Reading an antibody Fv against archease, one mutation at a time

The target is archease, a small bacterial protein; the sequence used here may be one domain of it. Archeases are known as helpers of an RNA ligase.

Target sequence: MYRFLEHTADFKIQVIADSLEDLFKESVLALNEFLNPTLGGKTKEEEITLTSENLELLYIDFLSQILTKVYIEKMIFEAVDIKLDLEKNFLTAKLKGIEFKKITKDIKAVTYHQIKIENINGKYLGEFIIDV

The site combines a helix (D22, K25, E26, L29, N32, E33), neighbouring strands (L39, T43, E45, I76, E78, V80, K96, I98) and loop residues such as N36 and K105. Acids and lysines are mixed with greasy patches, so charge and shape both matter.

The binder is an antibody Fv with a heavy chain (HC) and a light chain (LC), each numbered sequentially from its first residue.

Starting design: VH: EVQLQQSGAELVRPGASVKLSCTASGFDIKDSRMHWVKQRPEQGLEWIGRIFTTFGDTRYAPKFQDKATITADTSSNTAYLQLSSLTSEDTAVYYCTRSLIGRPGVLDYWGQGTTLTVSS VL: DIQMTQTTSSLSASLGDRVTISCRASQDVGHNLNWYQQKPDGTVKLLIYYRDRLYSGVPSRFSGSGSGTDYSLTISNLEQEDIATYFCQQGGFSTWTFGGGTKLEIK

Folding the sequences together gives this model.
């Protein structure tokens, strides 16, 4: 008799910020913390542009694109400027990246499951799940 | 090896200005924010401000906005703190420290400190 | 402004003791809390970052914990070299503030 046991390594990340732009910026810093990098090496500046169906999808699509860049470019990023157009669900972000020598934790994906952005007591709360 | 080497002790008169320096080795200051921190005798640490060296973007604690000017020279890999209109309240040890891109809140390497004495 | 408070300004303990140093923030700072050691000669080093992450080269007897507004640094087996002042610090991308420090002495 054989069994297959489900093994899920999921983490829920909660971010609280004073603005939507800061929510997006701080969420990138949360990914950076989780990856636990040894930083050093060259830096570069990049710009990205995204559009999505709604704000919550824009949030996850942004974080997913950052995560993809981390693995492709072998860099950790900071979003130094973010411009949001909520009528068009459109984002432009200026990024500053730095090479990492290693990371000790891995993120396979930022998932669309249980994503949430709320305004609570004049602050923005963002929640998302990472698959590790 | 990462090092932050600060300029030597300063003895200055009230009303003068002083410019302190912090030279980095083992990394480029373009890869970081450079911060300055004040410690008066028998007291805690006070964050003065920082420069995001790539953009020349500065930020100061409100207490220091009219006292301090932070600059950087990427060709010499050196950050500077200028203090103006010195008083006895400016007598302190001044530290430079850095935070890397990607974790701006973490001050991972510190200079040895520079003692400033403002004698009246 | 986020204020960081260390209500205990000095602490005496014996070699081998478990010592806890407390820090309170005026608002929830999440993981943006770090701990620094300042030796009597003025040397400052990072010990703990992101609330509970041990910095490279720091002995494992140091640990951090906390949530909400209350944070702690613990030294589990106090050694002579641990004579120092310990500072908590909050730091995000826009603000950086320190606690008043806790001076640790070996009796």
């Amino acid at each position: 008799m054989y069994r297959f046991l489900e093994h899920t390594a999921d983490f829920k990340i909660q971010v609280i910020a004073d603005s939507l732009e800061d929510l997006f910026k701080e969420s990138v810093l949360a990914l950076n913390e989780f990856l636990n990098p040894t930083l050093g090496g060259k830096t570069k500046e990049e710009e990205i542009t995204l559009t999505s169906e709604n704000l919550e999808l824009l949030y996850i699509d942004f974080l997913s694109q950052i995560l993809t860049k981390v693995y492709i470019e072998k860099m950790i990023f900071e979003a130094v400027d973010i411009k949001l157009d909520l009528e068009k669900n459109f984002l432009t972000a200026k990024l500053k990246g730095i090479e990492f020598k290693k990371i000790t934790k891995d993120i396979k994906a930022v998932t669309y499951h249980q994503i949430k952005i709320e305004n609570i007591n004049g602050k923005y709360l963002g929640e998302f799940i990472i698959d590790v | 090896e990462v090092q932050l080497q600060q300029s030597g002790a300063e003895l200055v008169r009230p009303g003068a200005s002083v410019k302190l320096s912090c030279t980095a080795s083992g990394f480029d200051i373009k890869d970081s924010r450079m911060h300055w921190v004040k410690q008066r005798p028998e007291q805690g640490l006070e964050w003065i401000g920082r420069i995001f060296t790539t953009f020349g973007d500065t930020r100061y604690a409100p207490k220091f906005q009219d006292k301090a000017t932070i600059t950087a020279d990427t060709s010499s890999n050196t950050a500077y703190l200028q203090l103006s209109s010195l008083t006895s309240e400016d007598t302190a040890v001044y530290y430079c420290t850095r935070s890397l891109i990607g974790r701006p809140g973490v001050l991972d390497y510190w200079g040895q400190g520079t003692t400033l004495t403002v004698s009246s | 402004d986020i204020q960081m408070t260390q209500t205990t300004s000095s602490l005496s303990a014996s070699l081998g003791d478990r010592v806890t140093i407390s820090c309170r923030a005026s608002q929830d700072v999440g993981h943006n809390l770090n701990w620094y050691q300042q030796k009597p000669d003025g040397t400052v080093k990072l010990l703990i970052y992101y609330r509970d992450r041990l910095y490279s080269g720091v002995p494992s007897r140091f640990s951090g914990s906390g949530s909400g507004t209350d944070y702690s640094l613990t030294i589990s087996n106090l050694e002579q070299e641990d004579i120092a002042t310990y500072f908590c610090q909050q730091g995000g991308f826009s603000t950086w503030t320190f606690g008043g420090g806790t001076k640790l002495e070996i009796k």

The structures are models, and whether each change strengthens, weakens or preserves binding was judged by computation, not measured. Each trial alters the parent, meaning the best design so far; a mutation is kept only if the prediction improves.

What happens when HC R to I at position 103 is combined with LC F to M at position 93? In CDR-H3, R103 lies against target L39; in CDR-L3, F93 covers D22, K25 and E26. The pair is predicted to be advantageous, and both mutations enter the parent. I103 stays on L39, while M93 keeps its contacts and adds L29, although HC P104 loses E78. Uncharged, greasy side chains probably suit these leucines, but the trial cannot divide the credit.

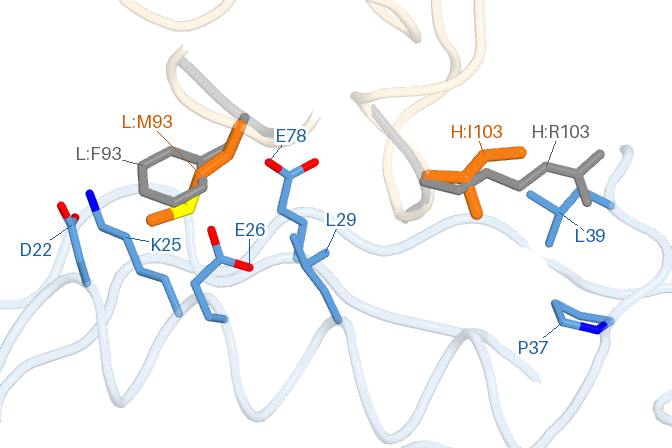
HC R103I and LC F93M, with the old side chains gray, the new ones orange and target residues including L39, K25 and L29 blue. Dashes in these pictures mark polar contacts in a single prediction; the discussion ignores those that don't recur across predictions.

Can HC position 102 carry a long side chain? G102, in CDR-H3, forms hydrogen bonds through its backbone to target N32 and E78, and the mutation is G to K. It is predicted to be severely damaging, so the parent stands. The model gives no reliable placement for K102. Glycine has no side chain, so a likely problem is finding room for lysine's bulk and charge.

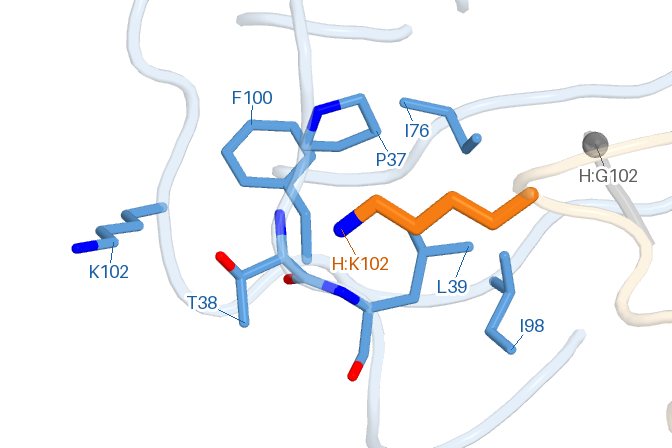
HC G102K laid onto the earlier design's pose, with target residues including L39, I76 and I98.

How much does the size of HC residue 52 matter? F52, in CDR-H2, rests on target V80, and the mutation is F to V. Computed binding goes down sharply, and F52 stays. V52 has no dependable position in the model. Valine is smaller and lacks the aromatic ring, so it probably covers the strand poorly.

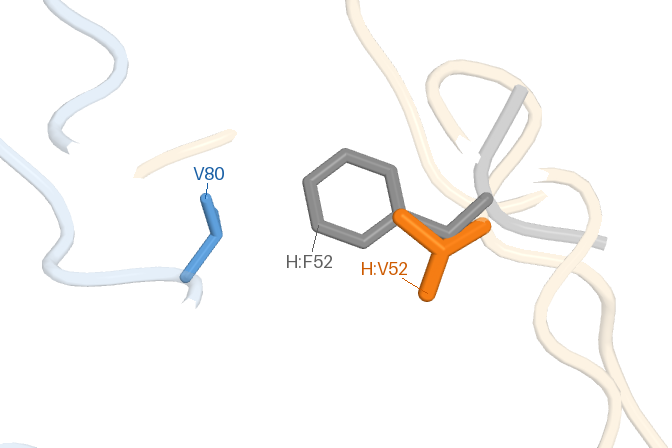
HC F52V beside target V80.

What if HC L100 becomes Y while LC Y49 becomes G? L100, in CDR-H3, sits on target L39; Y49, a framework residue, only grazes N36. This trial gives a predicted loss, and neither mutation is kept. Y100 leaves L39 for I98, and G49 makes no lasting contact. HC D31 gains a salt bridge with K96, and HC I101 and P104 gain E78, but LC M93 loses K25 and L29. Tyrosine's polar hydroxyl may suit L39 less well than leucine does, though the two mutations are not separated.

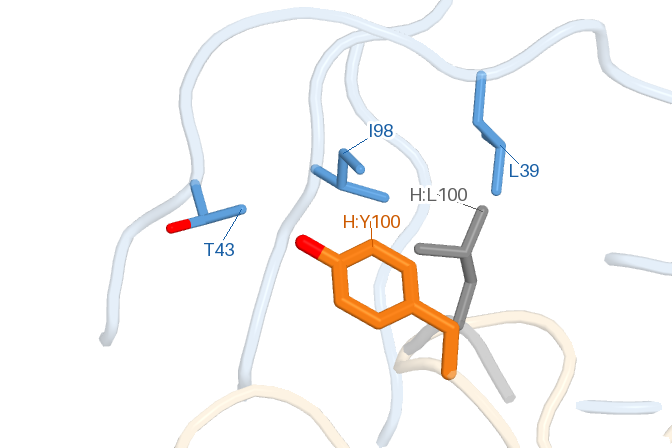
HC L100Y, with target residues L39, T43 and I98.

Would a much smaller side chain be accepted at HC position 102? Here G becomes S, alongside LC Y to W at position 49. As before, G102 offers backbone hydrogen bonds to N32 and E78, and Y49 grazes N36. Predicted affinity decreases greatly, and the parent is unchanged. Neither new residue is placed with confidence. Even serine may be too much where glycine fits, but the tryptophan could share the blame.

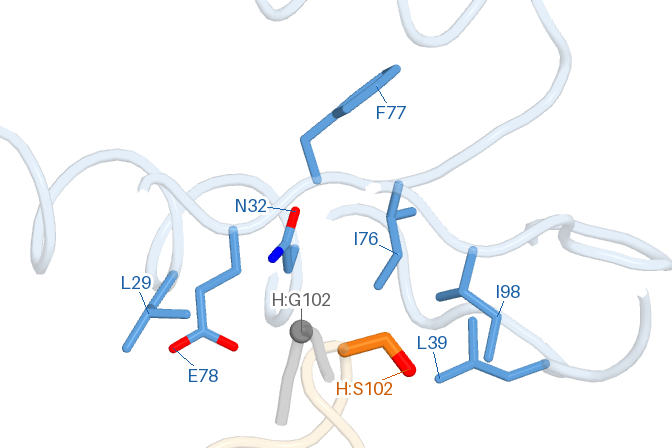
HC G102S laid onto the earlier design's pose, with target residues including N32, L39 and E78.

Can arginine work at two places at once? HC I101, in CDR-H3, packs against target K96, and LC H31, in CDR-L1, hydrogen-bonds to E33 and lies against it; both become R. The double mutation is predicted to be damaging and is dropped. The binder also adopts a different pose: R101 now meets T68, V110 and Y112, while R31 forms a salt bridge with E46 and bonds to the backbone of E47. Repulsion between R101 and K96 may help to unseat the original pose.

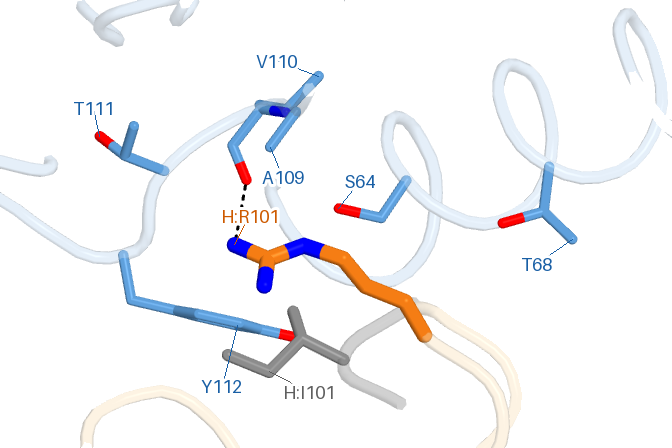
HC I101R, with the old binder laid onto the new pose and target residues including T68, V110 and Y112.

How does CDR-H2 respond to HC T to D at position 54 with F to Y at position 55? T54 hydrogen-bonds to target K96 and packs on it; F55 leans on V80. Together the changes bring a predicted gain, and both are carried forward. D54 forms a salt bridge with K96, despite sitting near the like-charged E45. Y55 keeps V80 and adds packing and a hydrogen bond to E45. The likely benefit is polar chemistry matched to charged neighbours, with the credit shared.

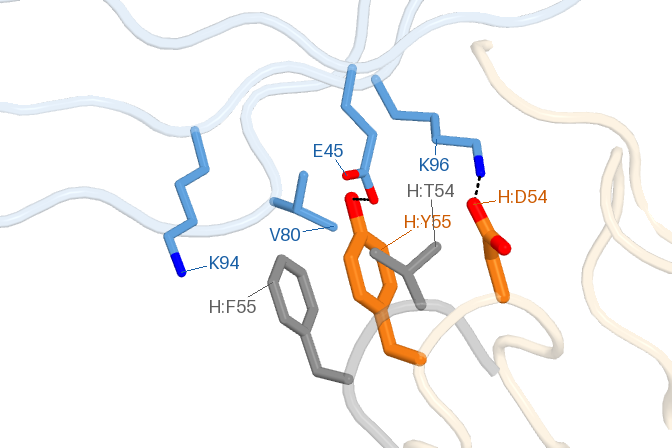
HC T54D and F55Y, with target residues E45, V80, K94 and K96.

Position 52 of HC returns: what does F to W do there? F52 still packs on target V80, and this time it changes alone. The mutation is predicted to be strongly advantageous, so W52 joins the parent. It covers E78 as well as V80, and D54 no longer sits close to E45. Tryptophan's larger aromatic surface is the probable reason.

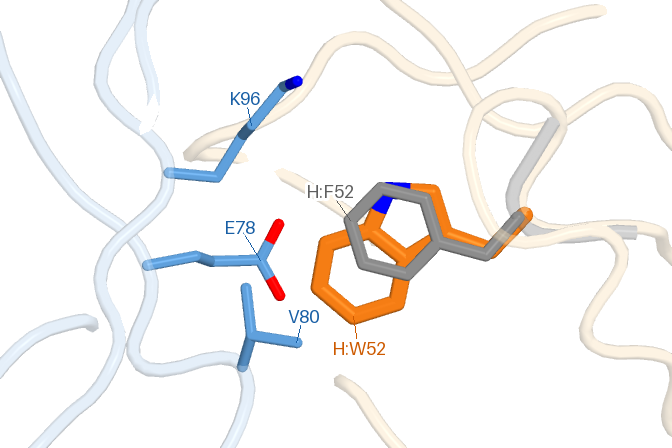
HC F52W, with target residues E78, V80 and K96.

Are HC D31 and P104 replaceable by S and H? D31, in CDR-H1, hydrogen-bonds to target T43 and packs on it; P104, in CDR-H3, lies against L29 and E78. Computed binding falls heavily, and both originals remain. S31 merely skims T43 and I98, while H104 keeps L29 but loses E78. Nearby, HC L100 comes off L39 and LC M93 comes off L29, though W52 gains K96. Serine's shorter, uncharged side chain may explain the weaker hold on T43, but the mutations are not tested apart.

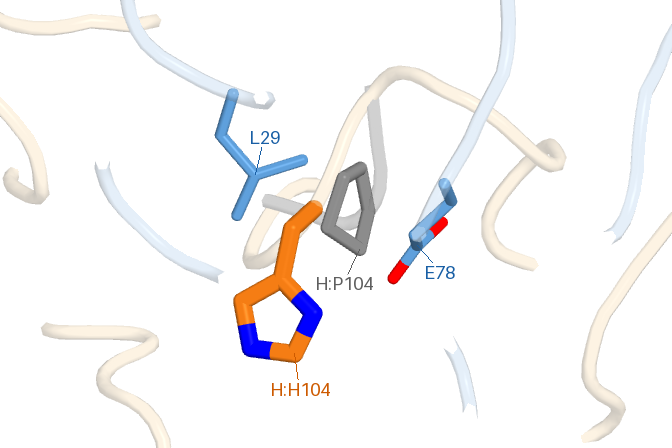
HC P104H, with target residues L29 and E78.

What follows from HC Y to M at position 55 and LC M to K at position 93? Y55 hydrogen-bonds to target E45 and packs on V80 and K96; M93 covers D22, K25, E26 and L29. A large predicted loss follows, and neither is adopted. M55 retains only V80, and K93 has no stable contact with the target. Methionine has no hydroxyl to bond with E45, which probably accounts for part of the loss.

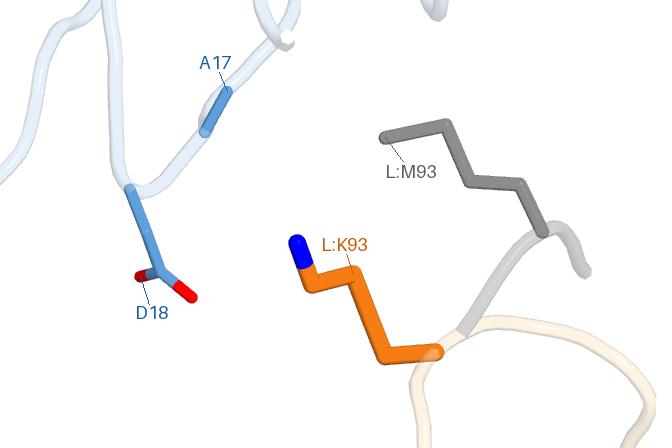
LC M93K, with the old binder laid onto the new pose and target residues A17 and D18.

Can aromatic bulk replace HC R33 and I103? R33, in CDR-H1, forms a salt bridge with target E78, and I103 packs on L39; they become Y and W. Predicted affinity decreases, so the parent holds. Y33 hydrogen-bonds to E78 and packs on it, W103 reaches P37 as well as L39, and W52 gains K96. These added contacts do not rescue the design. Losing arginine's positive charge opposite E78 is a plausible cause, though W103 may contribute.

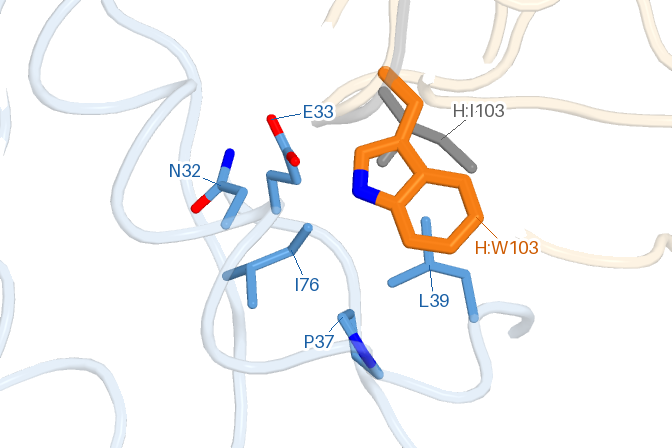
HC I103W, with target residues including E33, P37 and L39.

What if HC P104 becomes N and LC R53 becomes K? P104 packs on target L29 and E78. R53, in CDR-L2, hydrogen-bonds to N36 and to the backbone of E33 and packs on both residues, although K105 is a like-charged neighbour. The pair is predicted to be badly damaging and is rejected. N104 keeps only L29, and K53 only its bond to N36. HC L100 also loses L39, and LC M93 loses L29. Lysine keeps the charge but has fewer hydrogen-bonding groups than arginine, which may matter at E33.

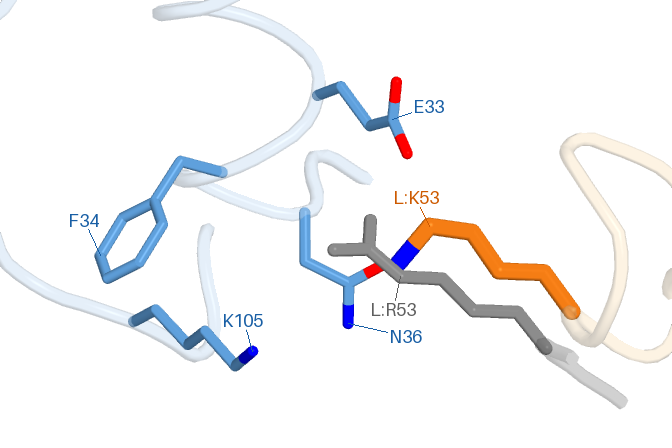
LC R53K, with target residues E33, F34, N36 and K105.

Could opposite charges be introduced at HC positions 31 and 102? D31, which bonds to target T43, becomes R; G102, with its backbone bonds to N32 and E78, becomes E. Computed binding drops steeply, and the parent is kept. Neither new side chain is confidently placed. A glutamate close to E78 would probably meet like charge, but R31 may also do harm.

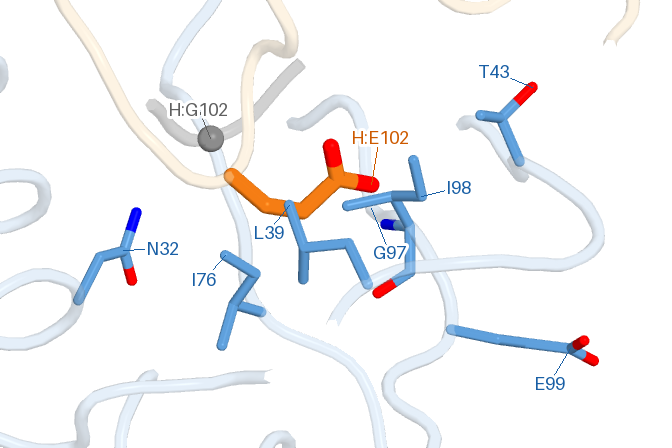
HC G102E laid onto the earlier design's pose, with target residues including N32, L39 and T43.

Does LC position 50 need its aromatic ring? Y50, in CDR-L2, lies on target E33, and Y to N is the only mutation. It is predicted to be damaging, so Y50 remains. N50 still touches E33 and LC Y49 gains a hydrogen bond to N36, but R53 no longer packs on E33. Asparagine is smaller and not aromatic, so it probably covers less of this surface.

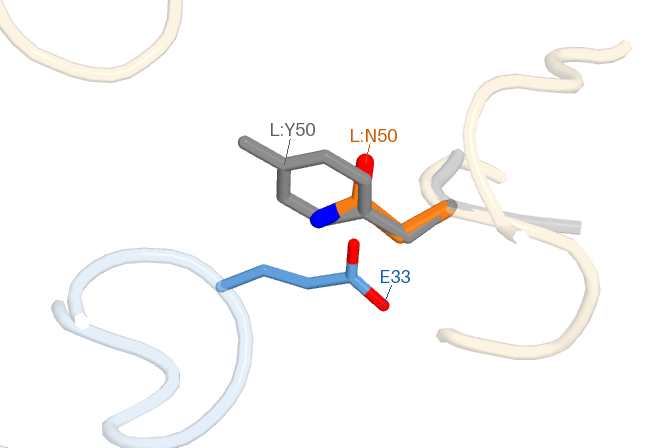
LC Y50N beside target E33.

How do LC H31 to Y and M93 to D fare together? H31 hydrogen-bonds to target E33 and packs on it; M93 spans D22, K25, E26 and L29. The outcome is a heavy predicted loss, and both are discarded. Y31 still packs on E33 but without the hydrogen bond, and D93 has no steady partner. Aspartate's negative charge is probably unwelcome near D22 and E26.

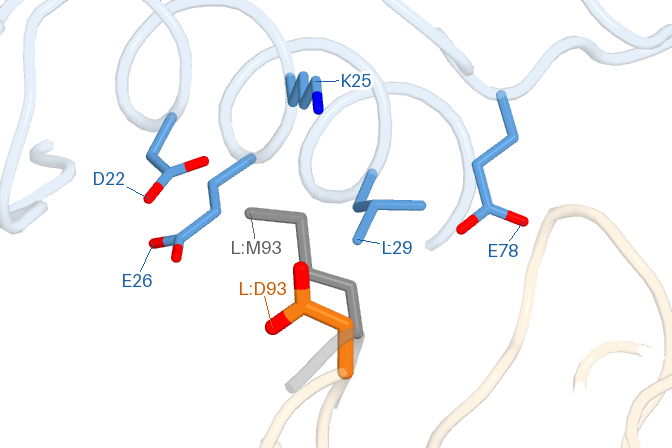
LC M93D, with target residues including D22, K25, E26 and L29.

Are close relatives good enough in CDR-H2? HC D54, in a salt bridge with target K96, becomes E, and Y55, bonded to E45 and packed on V80 and K96, becomes F. The pair is predicted to be damaging, and D54 and Y55 stay. E54 keeps the salt bridge but lies closer to like-charged E45, while F55 holds only V80. Phenylalanine lacks the hydroxyl that tyrosine offers E45, a likely part of the loss.

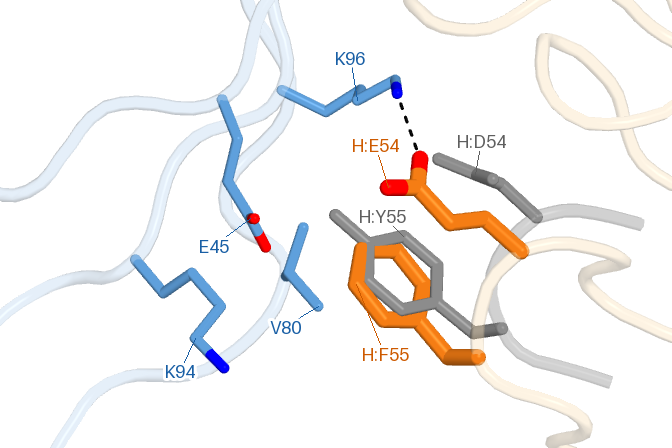
HC Y55F and D54E, with target residues E45, V80, K94 and K96.

What if F at HC position 55 is instead paired with P to G at position 104? Y55 has the same contacts as before, and P104 packs on target L29 and E78. Again there is a predicted loss, and the parent survives. F55 packs on E45, V80 and K96 but has no hydrogen bond, while G104 only brushes L29. HC K30 and W52 gain K96, yet HC L100 loses L39 and LC M93 loses D22. Glycine has no side chain to cover L29 and E78, which may add to the cost of the missing hydroxyl.

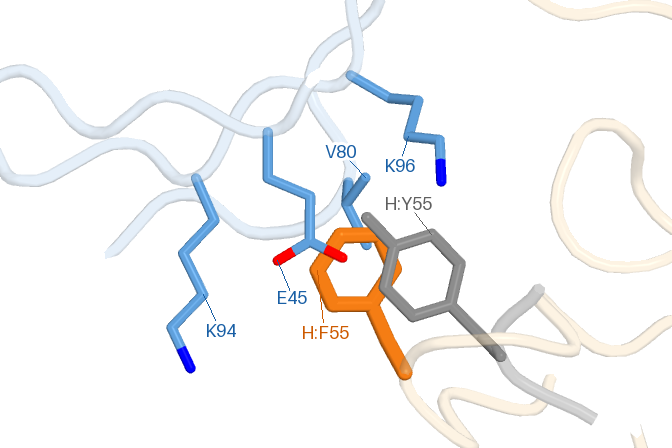
HC Y55F, with target residues E45, V80, K94 and K96.

The overall best is therefore the parent that emerged from the HC F52W trial. It carries HC F52W, T54D, F55Y and R103I with LC F93M, and its predicted binding is far better than that of the starting design.

Final design: VH: EVQLQQSGAELVRPGASVKLSCTASGFDIKDSRMHWVKQRPEQGLEWIGRIWTDYGDTRYAPKFQDKATITADTSSNTAYLQLSSLTSEDTAVYYCTRSLIGIPGVLDYWGQGTTLTVSS VL: DIQMTQTTSSLSASLGDRVTISCRASQDVGHNLNWYQQKPDGTVKLLIYYRDRLYSGVPSRFSGSGSGTDYSLTISNLEQEDIATYFCQQGGMSTWTFGGGTKLEIK

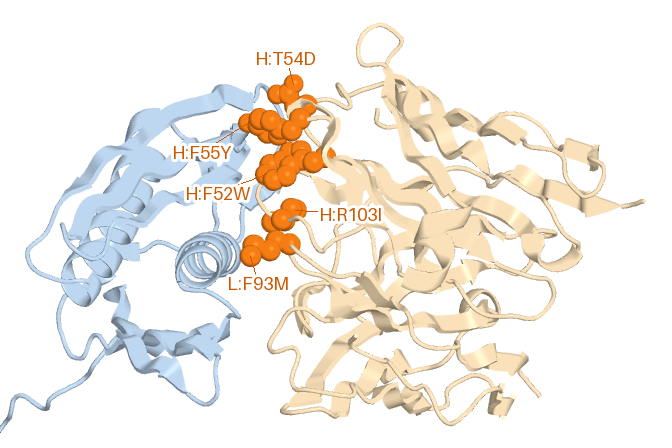
The whole final complex, with the target pale blue, the binder pale orange and the side chains that differ from the start shown as orange spheres.

What does this target want from a binder? The predictions favor a broad aromatic at HC 52 over V80 and E78; this is the clearest lesson, since V, F and W were compared there by single mutations. Beside it, they favor a short acid at HC 54 for K96 and a tyrosine at HC 55 for E45 and V80, though these two were never tested apart. Arginine at HC 33 appears to suit E78, and D31 to suit T43.

In CDR-H3, glycine at HC 102 looks essential: K alone is strongly damaging, and S and E fail in company. Greasy residues seem to fit at HC 100, 101 and 103, near L39, K96 and I98, and proline at HC 104 is favored over H, N and G, each tried with a partner.

On the light chain, the predictions favor an aromatic at LC 50 over E33, and seem to favor H31, R53 and an uncharged, flexible M93 along the helix. What to avoid is any side chain at HC 102, a small residue at HC 52, and, with less certainty, a charge at LC 93 or a positive charge at HC 101 beside K96.